The target is an antitoxin SocA-like Panacea domain-containing protein from an unclassified Actinoplanes.

Target sequence: MTFRNTYVAPMTTSASSVITAINTRRPGLKPAKQHMLMFFMQGHHLAWRDRALFDEPMHATERAVEIDASADSAEPQITDEAALNTIGYVIARYSALSPADLRTLIQASQPWQTATKPGSESRIEWAHLRDWFQRPDETDDPDDERPNRAEVAAAEAYLTSRARKLAAV

Starting binder sequence: RRKVLYLAILLQRLEKKRDIVEKSGSKDIRKLYEILRKLMKDTIDAYLKNGGIDPFRFYNFLERAYRNFMKKLKKEMK

Folding the sequences together gives this model.
Amino acid sequence: MTFRNTYVAPMTTSASSVITAINTRRPGLKPAKQHMLMFFMQGHHLAWRDRALFDEPMHATERAVEIDASADSAEPQITDEAALNTIGYVIARYSALSPADLRTLIQASQPWQTATKPGSESRIEWAHLRDWFQRPDETDDPDDERPNRAEVAAAEAYLTSRARKLAAV
Amino acid sequence: RRKVLYLAILLQRLEKKRDIVEKSGSKDIRKLYEILRKLMKDTIDAYLKNGGIDPFRFYNFLERAYRNFMKKLKKEMK
Repeated sequence: MTFRNTYVAPMTTSASSVITAINTRRPGLKPAKQHMLMFFMQGHHLAWRDRALFDEPMHATERAVEIDASADSAEPQITDEAALNTIGYVIARYSALSPADLRTLIQASQPWQTATKPGSESRIEWAHLRDWFQRPDETDDPDDERPNRAEVAAAEAYLTSRARKLAAV
Repeated sequence: RRKVLYLAILLQRLEKKRDIVEKSGSKDIRKLYEILRKLMKDTIDAYLKNGGIDPFRFYNFLERAYRNFMKKLKKEMK
């Protein structure tokens, strides 16, 4: 070892610290919605960084998911830039969805459905989340359909029209 | 870039399934259709407004979600 670093290099934060970060950014969210957002935070973090955002178990429930954690004001603030990026991104993309919409999206996912099968402890496995949130290998995609000219033209027209409407606001 | 174009293509393909989704009679399929449609539209808008805040990472999830939706729709229809 050429140089010793006293840095304790933990890559994973706690679920309580994540809940605290959610409360800071979106005060007043009910615990159920916080846990549903954390399903997406964990899934995207596993896919983007190949490591868990938090280690506390997440369980599939009849309504969506549950994590045995709550906000804890004694928890240190999250300083890991990758973790903060994931939290902010998921809040930006998902927090406008209602709890019912989030539940529908979660329950349609394979990691949730697998966790509800007999013989499971309801635990959502991180490996299943990572696979669900990652893109499959392009060479193994049996449903890959190349866009035709009409599809490309219609999509370009949509993007042009949409950009113009957004700029007019 | 080309990834936002592919997302727009996926959105159009999704929207072409509207009649099949209505014929399915499945409330769950209809809800999932509307949620995916909203997520795709909102992602395109975010990209167009900001030049894309990490747009291609979310594309992979949306493409996976679209393929899972198509599998579920096939199961509901013959």

All structures here are models, so every effect on binding is a prediction, not a measurement.

The first candidate carries E63F, in the binder's third helix, and is predicted to be deleterious. The glutamate forms a salt bridge with R135 in a target loop, whereas the phenylalanine lies against target P136 and D144. The new packing apparently does not repay the lost charge pair in this setting, and the starting design is kept.

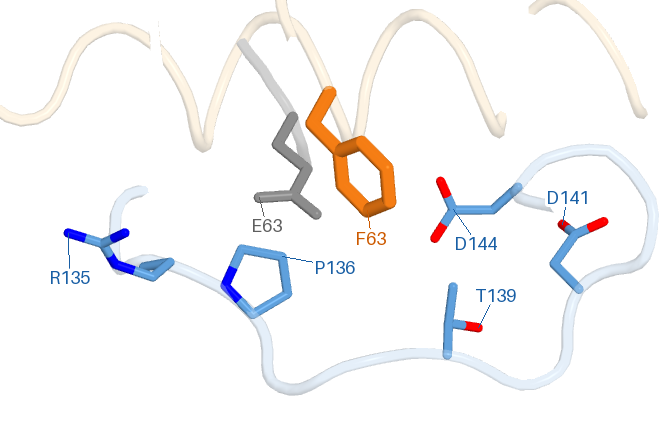
E63F beside target R135, P136 and D144, with the old side chain in gray, the new one in orange and the target's residues in blue. These views use one predicted model apiece and draw its polar contacts as dashes; some don't hold up in repeat predictions, and the text doesn't count them.

N68E, farther along the same helix, underperforms the starting design in silico. The asparagine rests on target W132 and hydrogen-bonds to the backbone of target A108. Glutamate keeps the tryptophan contact but loses the bond, plausibly because a carboxylate cannot donate to a backbone carbonyl as an amide can. The salt bridge from binder E63 to target R135 also disappears.

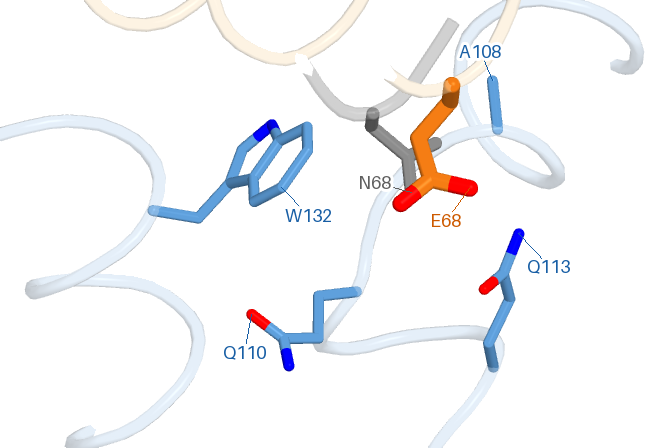
N68E with target A108, Q113 and W132.

R13Y+L32M+N68L changes one position in each helix and is a far poorer predicted binder. In the starting design, R13 pairs with target E151 and bonds to the backbone of target E145, while binder L32 and N68 both meet target A108. The candidate cannot be placed reliably on the target, so its contacts are unknown. Losing the polar anchors at 13 and 68 is a reasonable suspicion, but the three mutations cannot be separated.

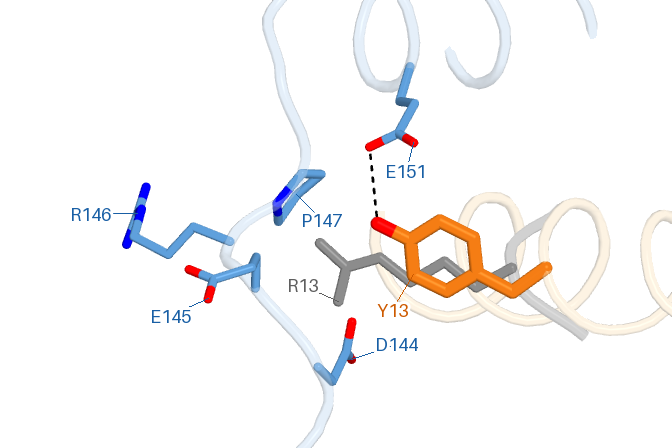
R13Y with target E145, P147 and E151.

K38E+D54N+F61W is predicted to be highly damaging. Originally, binder K38 lies against target L97, binder D54 grazes target Y89, and binder F61 fits against target H44 and F133. Again, no trustworthy binding mode emerges. Tryptophan may be too large for the aromatic site around position 61, although the charge reversal at 38 or the loop change at 54 could also be responsible.

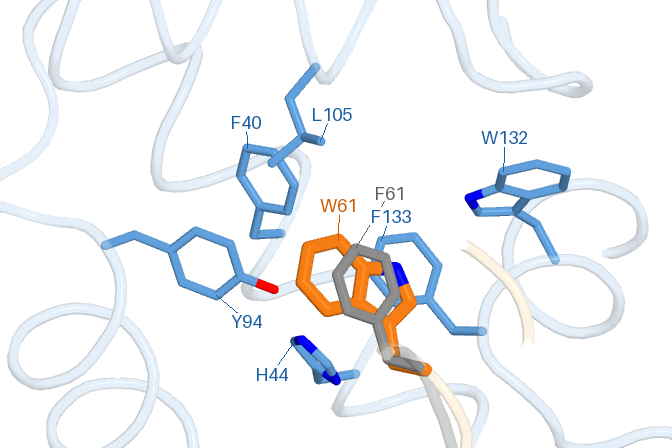
F61W, with the variant overlaid on the earlier design's pose, among target F40, H44, W132 and F133.

L39E, in the second helix, is predicted to destabilize the complex severely. Both leucine and glutamate contact target L97, but the mutation sets a charge against that hydrocarbon side chain, probably at a cost in desolvation. The surroundings shift too: binder K38 leaves target L97, and binder F58 loses target H44 and Y89. Extra packing by binder F61 does not make up the difference.

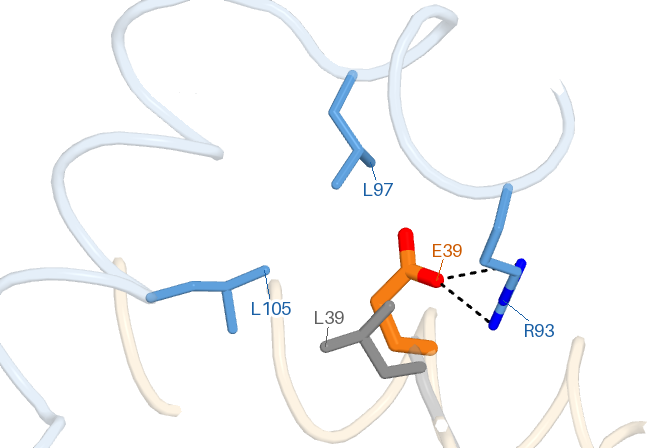
L39E with target R93, L97 and L105.

K31R+R64N+N68E is predicted to be neutral, so the starting design stays. Where binder K31 only brushes target T104, arginine packs against it and forms a salt bridge with target D101. Binder R64 bonds to the backbone of target D131; asparagine bonds to that of target W132 instead, still touching W132 and P136. Binder E68 gives up the backbone bond to target A108 but finds one to target Q113. Since N68E alone is unfavorable, one or both companions seem to compensate for it.

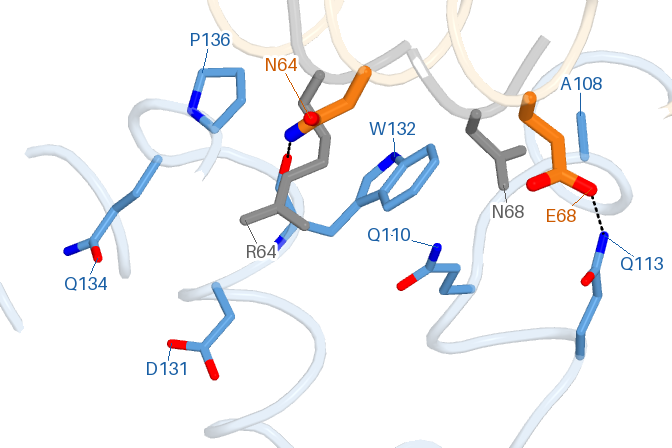
R64N and N68E with target A108, Q113, D131, W132 and P136.

With R64V alone, the candidate underperforms by a wide margin in silico. Arginine lies across target W132 and P136 while bonding to the backbone of target D131, and the valine variant has no dependable placement. Arginine and asparagine can both hydrogen-bond to this stretch of target backbone and valine's side chain cannot, which suggests that polarity matters more than length here. Valine's weak preference for helices may add to the cost.

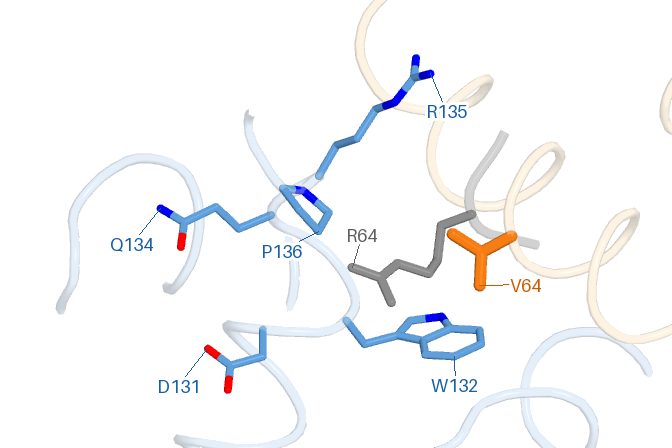
R64V with target D131, W132 and P136.

F58Q, early in the third helix, is predicted to be beneficial and becomes the best design so far. The phenylalanine packs among target H44, Y89, R93 and Y94. Glutamine keeps the contacts with Y89 and R93 and adds a hydrogen bond to R93. Next door, binder R57 gains bonds to target W48 and N85, and farther off, binder Q12 gains one to the backbone of target A155. These target side chains all carry polar groups, so an amide may suit them better than a bare ring.

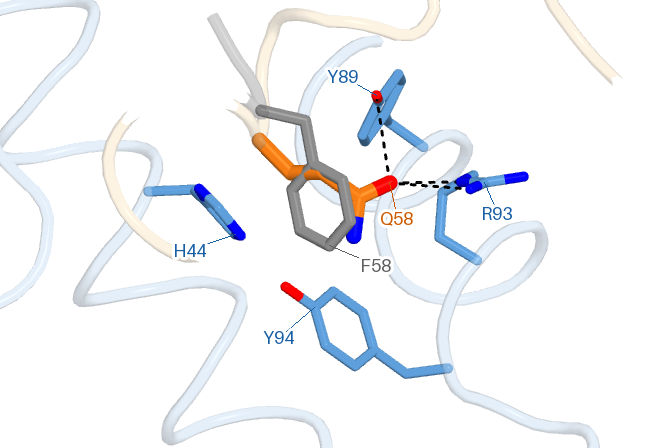
F58Q with target H44, Y89, R93 and Y94.

Added to the F58Q design, R1M+D54P+E63F is predicted to be strongly deleterious. Methionine reaches target P147, where the terminal arginine has no lasting contact. Proline at 54 loses the light touch on target Y89, and position 63, whose glutamate now lies on target P136, loses steady contact as phenylalanine. Binder Q12 and L32 also come away from target A155 and A108, respectively. Proline might distort the loop leading into the third helix, but it is not tested alone.

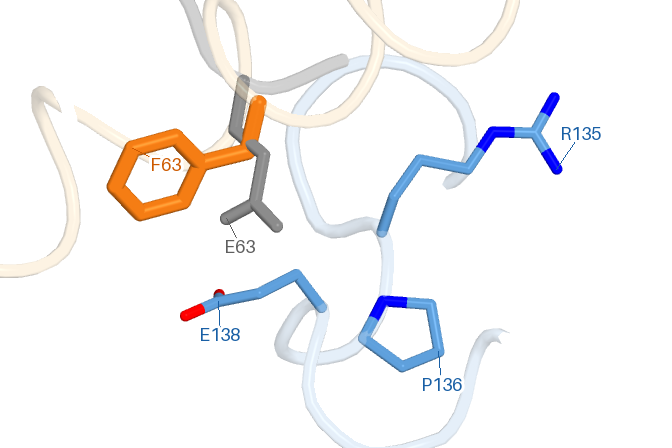
E63F with target R135, P136 and E138.

T43Y+I44A+Q58L is a much poorer predicted binder than the F58Q design. In that design, binder T43 and Q58 both hydrogen-bond to target R93, and binder I44 packs against target Y158. Neither Y43 nor A44 holds a steady contact, and L58 moves to target L105 as the binder shifts position. Removing these partners of R93 along with a hydrophobic support probably unseats the binder, though the share of each mutation is unknown.

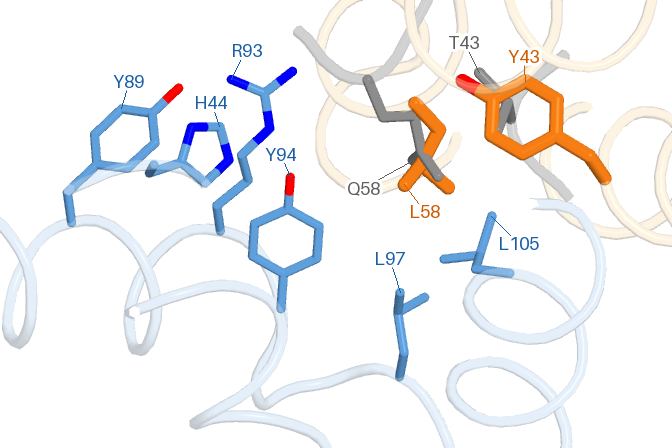
Q58L and T43Y with target Y89, R93, L97 and L105.

K41P is predicted to destabilize the complex greatly. Lysine and proline alike only skim target Y158, so the direct contact explains little. Position 41 lies within the second helix, however, where proline removes a backbone hydrogen-bond donor and tends to cause a kink. A structural disturbance would fit the distant losses: binder Q12's bond to target A155, and binder R57's bonds to target W48 and N85.

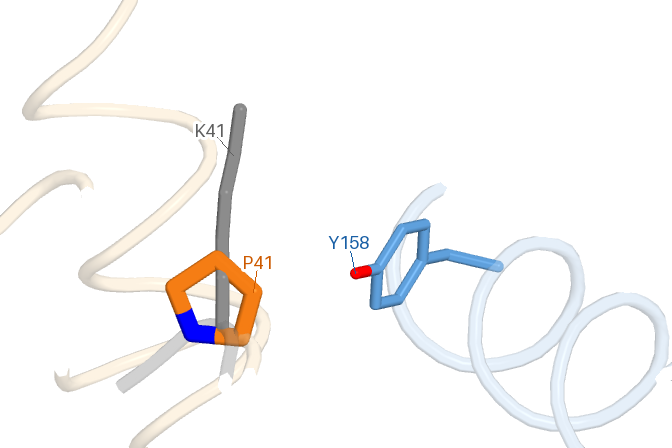
K41P beside target Y158.

R1M+N60G+E63F outperforms the F58Q design in silico, and all three mutations are carried forward. Position 1 has no stable contact before or after. Binder N60 packs on target Q134 and R135, whereas glycine lightly borders the whole target stretch from W132 to P136. Binder F63 keeps the glutamate's contact with target P136 and adds D144, while salt bridges from binder R67 and K74 are lost. R1M and E63F fare badly alongside D54P, so their context clearly matters. Glycine may make room for the target loop, but that remains an inference.

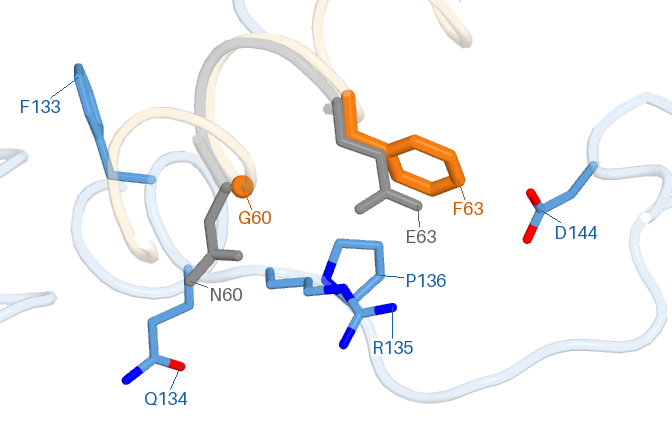
N60G and E63F with target F133, Q134, R135, P136 and D144.

On that background, L5I+Q12V+R64N is predicted to be advantageous and becomes the best design so far. In the first helix, isoleucine keeps leucine's contacts with target A155 and E156. Valine gives up glutamine's backbone bonds but still packs on target A154 and A155, a small nonpolar patch that should suit it. At position 64, arginine bonds only to the backbone of target D131, whereas asparagine bonds to the backbone at D131, W132 and Q134. That network is an attractive explanation, although the gain belongs to the mutations as a group.

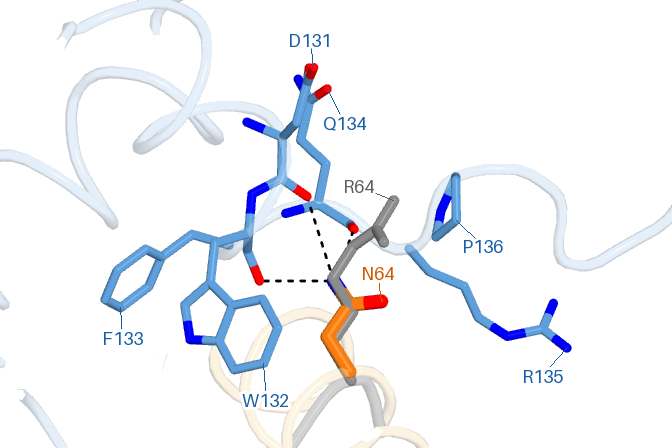
R64N with target D131, W132, Q134 and P136.

I9R+R57Y+F61Y is predicted to be tolerated, with no clear gain, and is not kept. Arginine at 9 retains isoleucine's contact with target P147 and adds a salt bridge to target E151. Tyrosine at 57 stays on target W48 and removes a positive charge near target R49, but loses the bonds to W48 and N85. Tyrosine at 61 keeps phenylalanine's contacts with target F40, W132 and F133 while losing L105. The gains and losses may simply cancel.

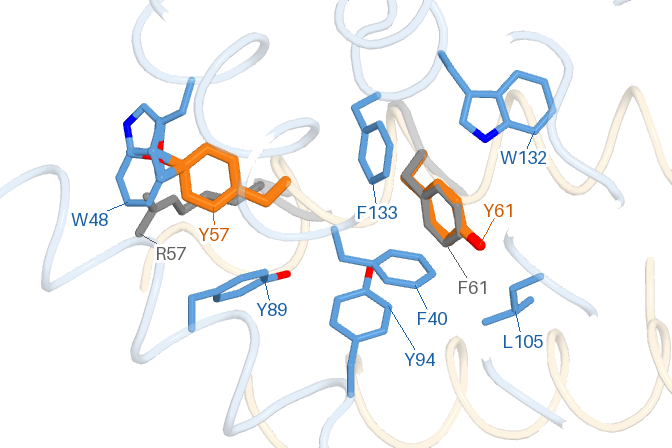
F61Y and R57Y with target F40, W48, L105, W132 and F133.

For K41S, the predicted effect is neutral, and the lysine is retained. Serine, like lysine, makes only glancing contact with target Y158. Although the background differs, this supports the idea that proline's penalty comes from its effect on the helix and not from losing the lysine side chain.

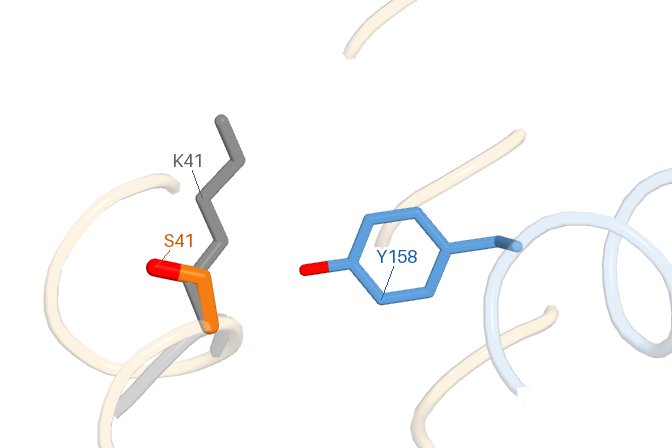
K41S beside target Y158.

The best design overall carries R1M+L5I+Q12V+F58Q+N60G+E63F+R64N. It is a far better predicted binder than the starting design, and its interface is modeled with confidence.

Final binder sequence: MRKVIYLAILLVRLEKKRDIVEKSGSKDIRKLYEILRKLMKDTIDAYLKNGGIDPFRQYGFLFNAYRNFMKKLKKEMK

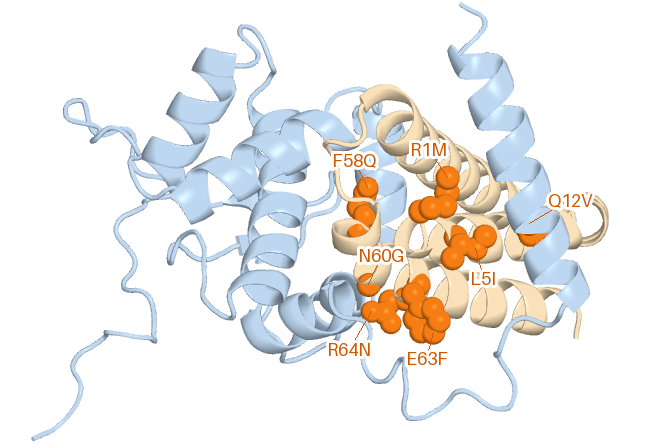
The final complex, with the target in pale blue, the binder in pale orange and the side chains that differ from the start as orange spheres.

Against this target, the predictions favor nonpolar packing combined with well-placed polar side chains. Binder V4, I5, A8, L11, V12, I44 and L48 cover the target helix from A154 to L166, with salt bridges from binder R13 and K16 to target E151 and from binder D45 to target R162. Binder L32 and I35 lie along the target helix from D101 to A108. Position 61 suits phenylalanine, and apparently tyrosine, against target F40, W132 and F133.

The best-supported gain is glutamine at binder position 58, which joins binder T43 in bonding to target R93. The models also favor a hydrogen-bond donor at 64, asparagine in the best design, facing the target backbone from D131 to Q134, and asparagine at 68 facing target A108. Phenylalanine at 63 is favored only in the combination that includes glycine at 60. The predictions argue against glutamate at 39, proline at 41, valine at 64 and, without compensating changes, glutamate at 68.